The target is phage tail assembly chaperone G from Clostridium cadaveris: MKITINNKEYKSVKMTRKYYKIYMEAFKQLENKEMYEDDDLDLMIKILVKLYDNNFTEDDINNELSVYEIVYNFMMLQENELLELNKKIEKAQKAFQKSKQ

The starting binder is a 124-residue nanobody: QVKLEESGGGSVQTGGSLRLTCAASGRTFKYYNVGWFRQAPGKEREFVSGINTEGGPTGYADSVKGRFTISRDNAKNTVDLQMNSLKPEDTAIYYCAAALLGLDIRDRADIEYWGQGTQVTVSS

Co-folded model of the target and the binder:
């Protein structure tokens, strides 16, 4: 997963079981909410900093990203893992079909 | 930003009791697991007790089980350690520590914030 802050691009950590647990514990705090409050945004920001290996700060996010961008990048951490899995499955399927020629 | 400040340390006789308080500043404290560590002179800092974000104790060191009780009040931003039946081997600097939810408070690599420590001294 990639995020751009102040014209710099950063790459998220590999979503190991440890990082997935951190993300899902935070996600549980946010589920079933109709509106995100300041505390919810604070949590999303902390998770983003952690899952990008502290390569930027909370202040960088607070100063450079919109609320929409904060929520979008937080939610996309989970979707990116599913997308990457699907790409690997498609690549393996193509290689298997080729070997049957 | 979270800041941790310990209080309640002091000197007591063997068999006595002390209550340590970890007071936190910052509105995100509720998202942190909290623990107590201690360091005796010439020894490494060791885990004493931990508590999760919802106030459930996550563990006690074998040496303190049955004597120490950890508790949490998120409304006050505090975590307390009630220490009963104190022994001379409990003499140490006690540190409050915080790790973000989902991380393991027993793993020092997961700890984001440390307090400055409070001295506990137990005399014979």
């Amino acid at each position: 997963m990639k995020i751009t802050i102040n014209n710099k691009e950063y790459k998220s950590v590999k979503m190991t079981r440890k990082y997935y647990k951190i993300y899902m514990e935070a996600f549980k705090q946010l589920e079933n909410k109709e509106m995100y409050e300041d505390d919810d945004l604070d949590l999303m920001i902390k998770i983003l900093v952690k899952l990008y290996d502290n390569n930027f700060t909370e202040d960088d996010i607070n100063n450079e990203l919109s609320v929409y961008e904060i929520v979008y990048n937080f939610m996309m951490l989970q979707e990116n893992e599913l997308l990457e899995l699907n790409k690997k499955i498609e690549k393996a399927q193509k290689a298997f079909q080729k070997s049957k020629q | 930003q979270v800041k941790l400040e310990e209080s309640g340390g002091g000197s007591v006789q063997t068999g006595g009791s002390l209550r340590l308080t970890c007071a936190a500043s910052g509105r995100t404290f509720k998202y942190y697991n909290v623990g107590w560590f201690r360091q005796a002179p010439g020894k490494e800092r060791e885990f004493v007790s931990g508590i999760n974000t919802e106030g459930g104790p996550t563990g006690y060191a074998d040496s303190v089980k049955g004597r120490f009780t950890i508790s949490r009040d998120n409304a006050k931003n505090t975590v307390d350690l009630q220490m009963n039946s104190l022994k001379p081997e409990d003499t140490a600097i006690y540190y409050c520590a915080a790790a973000l939810l989902g991380l393991d408070i027993r793993d020092r690599a997961d700890i984001e914030y440390w307090g400055q420590g409070t001295q506990v001294t137990v005399s014979s």

The site is helical, with charged residues surrounding the target's nonpolar Ile22, Ala26 and Leu43. The binder's CDR1 meets target Asp39, Asp42, Leu43 and Lys46, while its CDR3 meets target Lys18, Ile22, Glu25 and Ala26. Numbering runs sequentially along each chain, without an antibody scheme. The structures and binding effects here, however plausible, are computed rather than measured. Each design is built on the best one so far, called the parent sequence, and only improvements carry forward.

Entry for the L101V design. Predicted verdict: an equivalent binder. Valine keeps this CDR3 position against target Glu25 and Ala26, so a shorter side chain seems to suffice for those contacts. Elsewhere, binder Tyr31 gains a hydrogen bond to target Asp40, while binder Arg27 and Asp110 lose their salt bridges to target Asp39 and Lys18. Leucine stays.

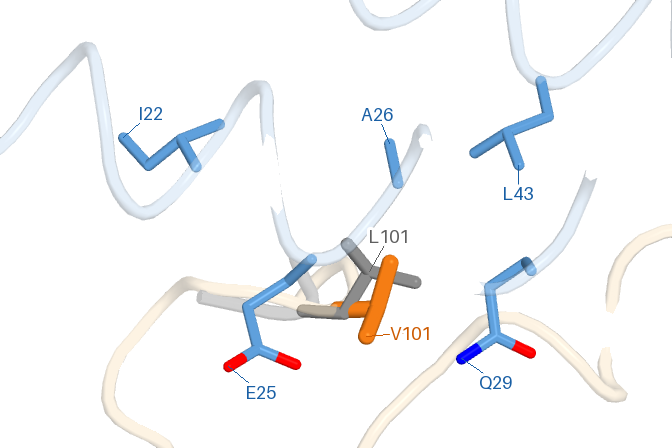
L101V, with the old side chain in gray, the new one in orange, and target Ile22, Glu25, Ala26, Gln29 and Leu43 in blue. In every panel, a dashed line is a polar contact in that particular model; the text follows the consensus of the predictions, so the two can differ.

T53I: a better binder, by prediction. Threonine at this CDR2 position has no lasting contact with the target, whereas isoleucine rests against target Gln29. The larger, nonpolar side chain probably adds buried surface. This design becomes the parent sequence.

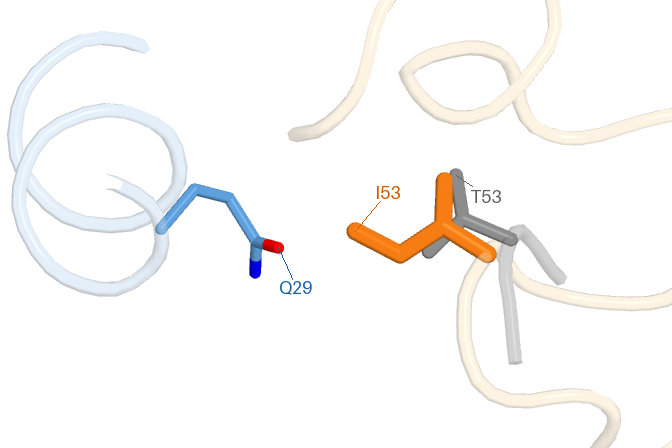
T53I beside target Gln29.

The K30R+L101M design is predicted to be a weaker binder than the parent sequence. In CDR1, Lys30 forms a salt bridge with target Asp39; arginine loses it and sits near the similarly charged target Lys33. Binder Met101 extends leucine's contacts to target Gln29 and Leu43. The poorer charge pairing may outweigh that extra reach, though the mutations are not tested separately.

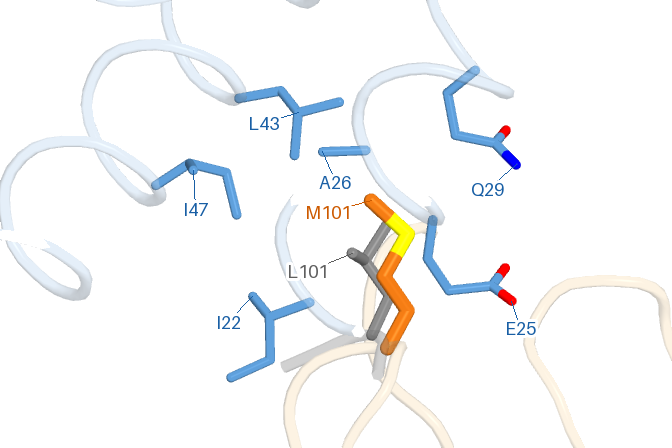
L101M among target Ile22, Glu25, Ala26, Gln29, Leu43 and Ile47.

Against the target, the Y32P design is expected to perform far worse than the parent sequence. Tyr32 in CDR1 lies along target Lys46 and hydrogen-bonds to it, and the variant cannot be placed reliably on the target. Proline offers neither the ring nor the hydroxyl, and may also distort the loop.

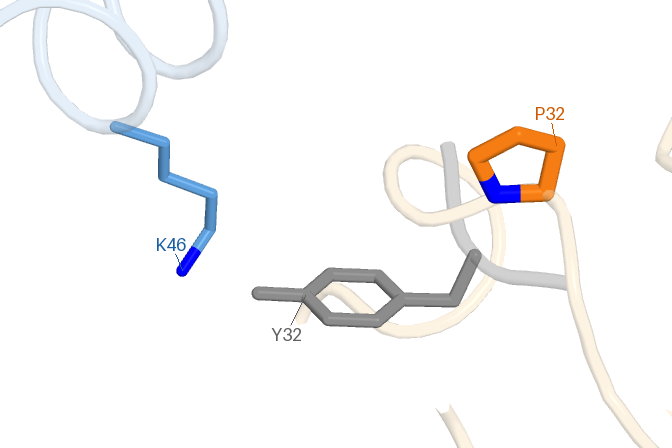
Y32P laid onto the parent sequence's pose, with target Lys46.

Entry for I53E+L100K. Predicted verdict: a severely impaired binder. In the parent sequence, binder Ile53 touches target Gln29, and Leu100 in CDR3 grazes target Ile22, Lys46 and Ile47. With both made charged, no dependable binding arrangement emerges. A lysine near two isoleucines and another lysine is plausibly costly, but either mutation could be responsible.

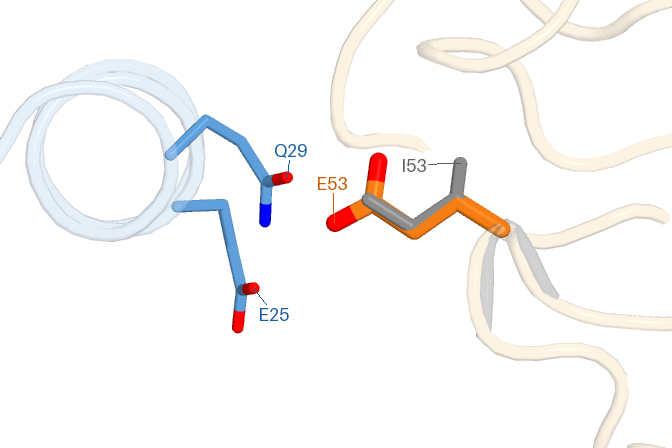
I53E overlaid on the parent sequence's pose, with target Glu25 and Gln29.

Y31G: a far worse binder in the predictions. The CDR1 tyrosine sits against target Gln29 and Leu43, and without it the binder's position is uncertain. Glycine probably leaves that surface uncovered while making the loop more flexible.

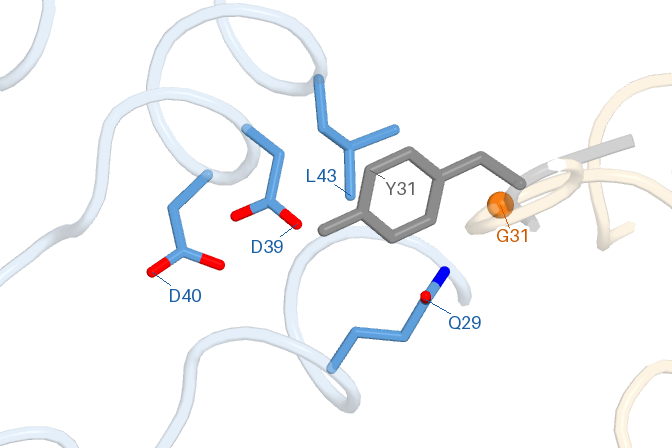
Y31G with target Gln29, Asp39, Asp40 and Leu43.

The Y31F+L103F design is modelled as a stronger binder than the parent sequence. Binder Phe31, lacking the hydroxyl, keeps target Leu43 and trades Gln29 for Asp39. In CDR3, Phe103 retains leucine's contact with target Ile22 and also reaches Lys50, whose long aliphatic stem can suit a ring. Binder Leu101 now touches target Leu43, the backbone of binder Gly102 hydrogen-bonds to target Glu25, and binder Glu112 forms a salt bridge with target Lys50. CDR3 appears better seated, though neither mutation can take sole credit. Both carry forward.

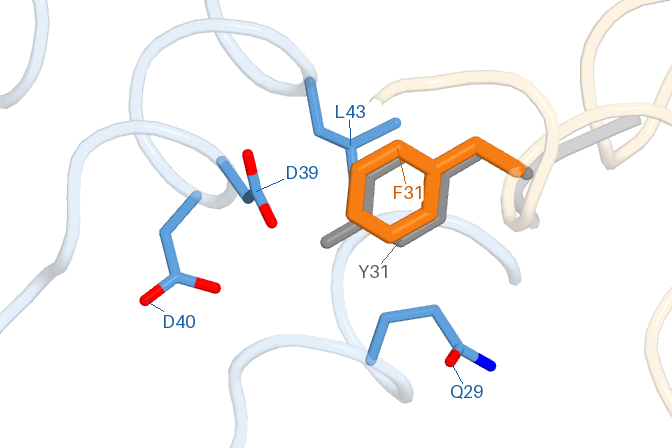
Y31F with target Gln29, Asp39, Asp40 and Leu43.

Against the target, D110E is predicted to perform on par with the parent sequence. Either acid at this CDR3 position forms a salt bridge with target Lys18, so the added length seems to matter little. The parent sequence is unchanged.

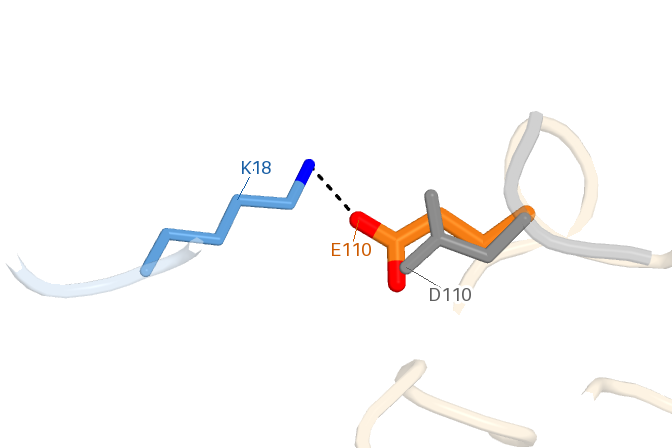
D110E beside target Lys18.

Entry for D110E+E112D. Predicted verdict: an improved binder. These CDR3 acids keep their respective salt bridges to target Lys18 and Lys50, but the shorter Asp112 no longer lies close to target Glu58. Since D110E alone is neutral, relief of that repulsion is the likely gain, although the mutations may cooperate. Both enter the parent sequence.

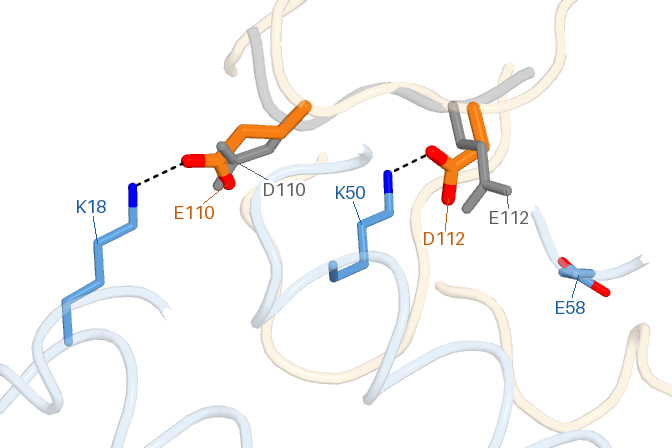
D110E+E112D with target Lys18, Lys50 and Glu58.

L100Y+G102Y: a much worse binder, as computed. Binder Leu100 sits against target Lys46 and Ile47, and binder Gly102 makes its backbone hydrogen bond to target Glu25. With tyrosines at both positions, no reliable complex is predicted. One or both rings may be too bulky where the loop runs close to the target.

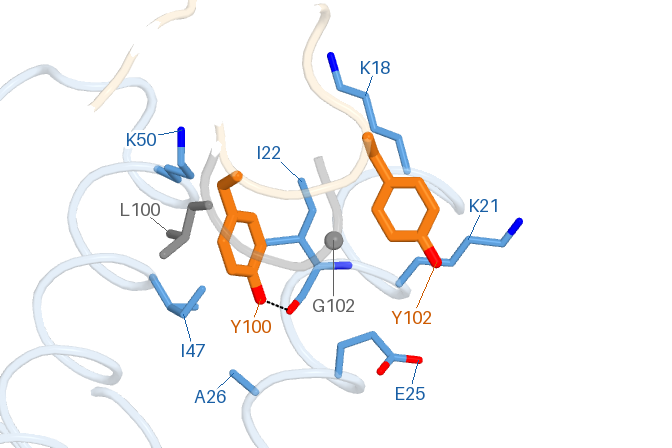
L100Y+G102Y among target Lys18, Lys21, Ile22, Glu25, Ala26, Ile47 and Lys50.

The F103E design is expected to be a far weaker binder than the parent sequence. Glutamate still touches target Ile22 and Lys50, and even adds a salt bridge to the latter. However, binder Leu100 loses target Ile47, and binder Gly102 loses its hydrogen bond to target Glu25. A charge pair apparently cannot replace a ring that covers nonpolar surface and supports the loop.

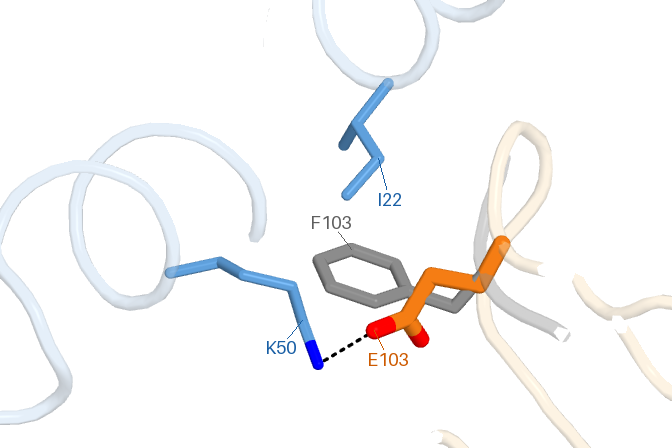
F103E with target Ile22 and Lys50.

Against the target, F31I+L100V is modelled to perform far worse than the parent sequence. Binder Phe31 contacts target Asp39 and Leu43, and binder Leu100 contacts target Lys46 and Ile47; the variant has no trustworthy placement. Both replacements are nonpolar but smaller and beta-branched, suggesting that size or shape matters at one or both positions.

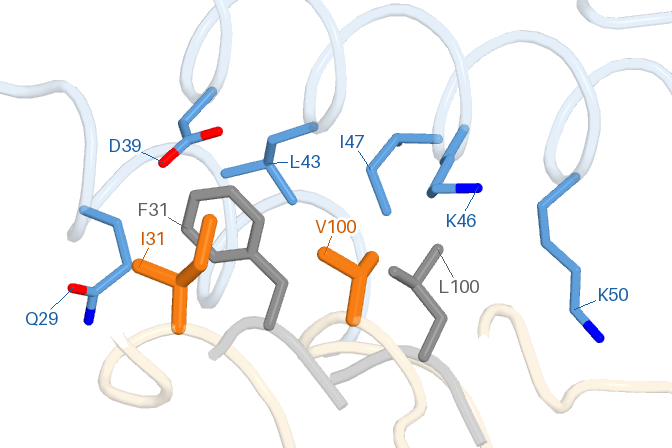
F31I+L100V with target Gln29, Asp39, Leu43, Lys46, Ile47 and Lys50.

Entry for K30Y+Y32W. Predicted verdict: a greatly impaired binder. These CDR1 mutations remove the charge that pairs with target Asp39 and the tyrosine that hydrogen-bonds to target Lys46. The resulting complex is too uncertain to show new contacts, but lost polar pairing and added bulk could each contribute.

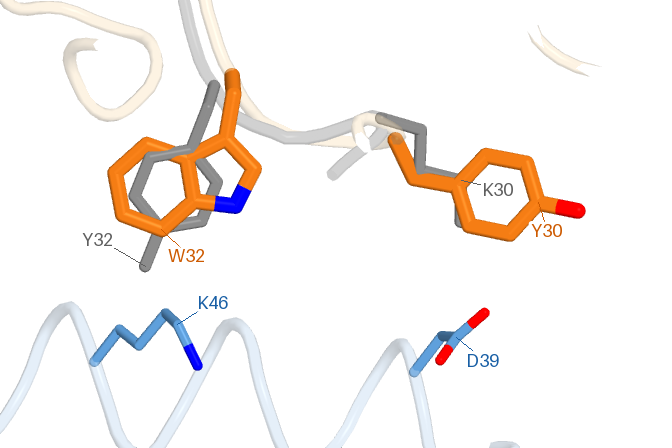
K30Y+Y32W with target Asp39 and Lys46.

F103I: a worse binder, by prediction. Isoleucine keeps target Ile22 but loses Lys50, and the hydrogen bond from binder Gly102 to target Glu25 disappears again. The penalty is milder than with glutamate, which suggests that nonpolar character helps here and the ring's reach helps further.

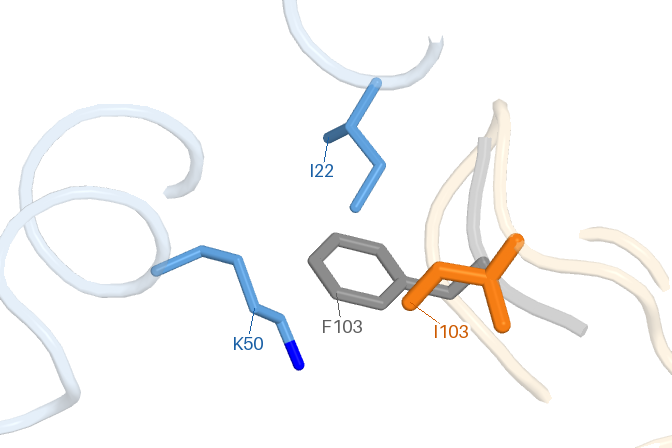
F103I with target Ile22 and Lys50.

The Y32R+D112L design is computed to be a much weaker binder than the parent sequence. Arginine puts a positive charge where binder Tyr32 meets target Lys46, and leucine cannot make binder Asp112's salt bridge to target Lys50. Both look poorly matched to lysines, though the binding geometry is unresolved and their effects cannot be separated.

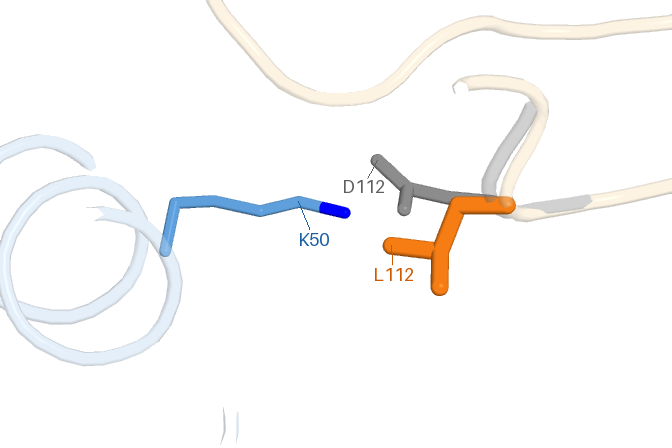
D112L laid onto the parent sequence's pose, with target Lys50.

Against the target, F31Y+G102E is predicted to perform far worse than the parent sequence. Binder Tyr31 keeps target Leu43 but shifts from Asp39 back to Gln29. Binder Glu102 gains a salt bridge to target Lys21, yet replaces glycine's backbone hydrogen bond with a like-charge contact at target Glu25. Binder Glu54 also approaches that acid, and binder Leu101 loses target Leu43. Crowded negative charge is a plausible cause, although the tyrosine may contribute.

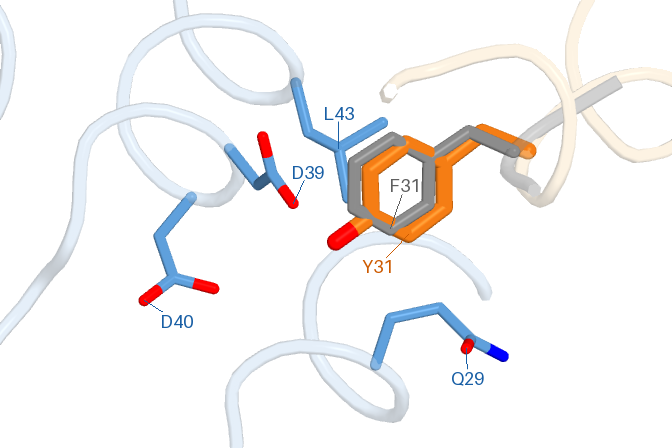
F31Y with target Gln29, Asp39, Asp40 and Leu43.

The best design overall, predicted to bind far better than the start, carries Y31F+T53I+L103F+D110E+E112D: QVKLEESGGGSVQTGGSLRLTCAASGRTFKFYNVGWFRQAPGKEREFVSGINIEGGPTGYADSVKGRFTISRDNAKNTVDLQMNSLKPEDTAIYYCAAALLGFDIRDRAEIDYWGQGTQVTVSS

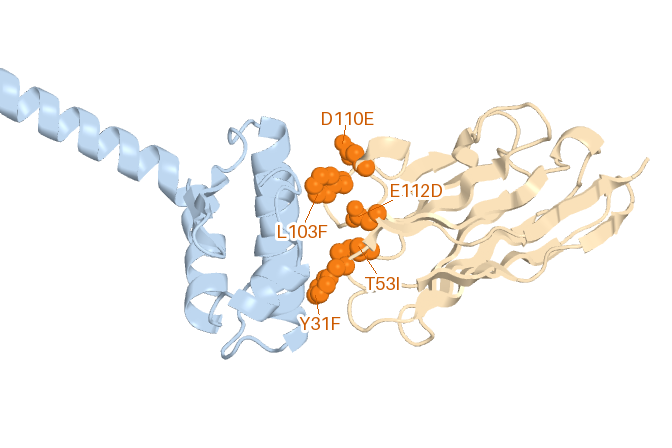
The final complex, with the target in pale blue, the binder in pale orange, and side chains that differ from the start as orange spheres.

For this target, the predictions favor well-fitted nonpolar side chains bordered by complementary charges. In CDR1, that means Phe31 on target Leu43 and Asp39, Tyr32 and Thr28 on target Lys46, and positive Arg27 and Lys30 facing target Asp39. In CDR3, it means Leu100 on target Lys46 and Ile47, an aliphatic residue at 101 by target Ala26, Gly102 with its backbone bonded to target Glu25, and Phe103 spanning target Ile22 and Lys50. Acids at binder positions 110 and 112 pair with target Lys18 and Lys50, with the short Asp112 apparently keeping clear of target Glu58. Isoleucine is favored at binder position 53, although its contact with target Gln29 is not evident in the final complex.

The predictions disfavor removing the ring at binder position 31, 32 or 103, even for a new salt bridge at 103. They also disfavor designs that replace binder Lys30 or Leu100, enlarge Gly102 or remove the acid at 112, though that evidence comes only from paired mutations.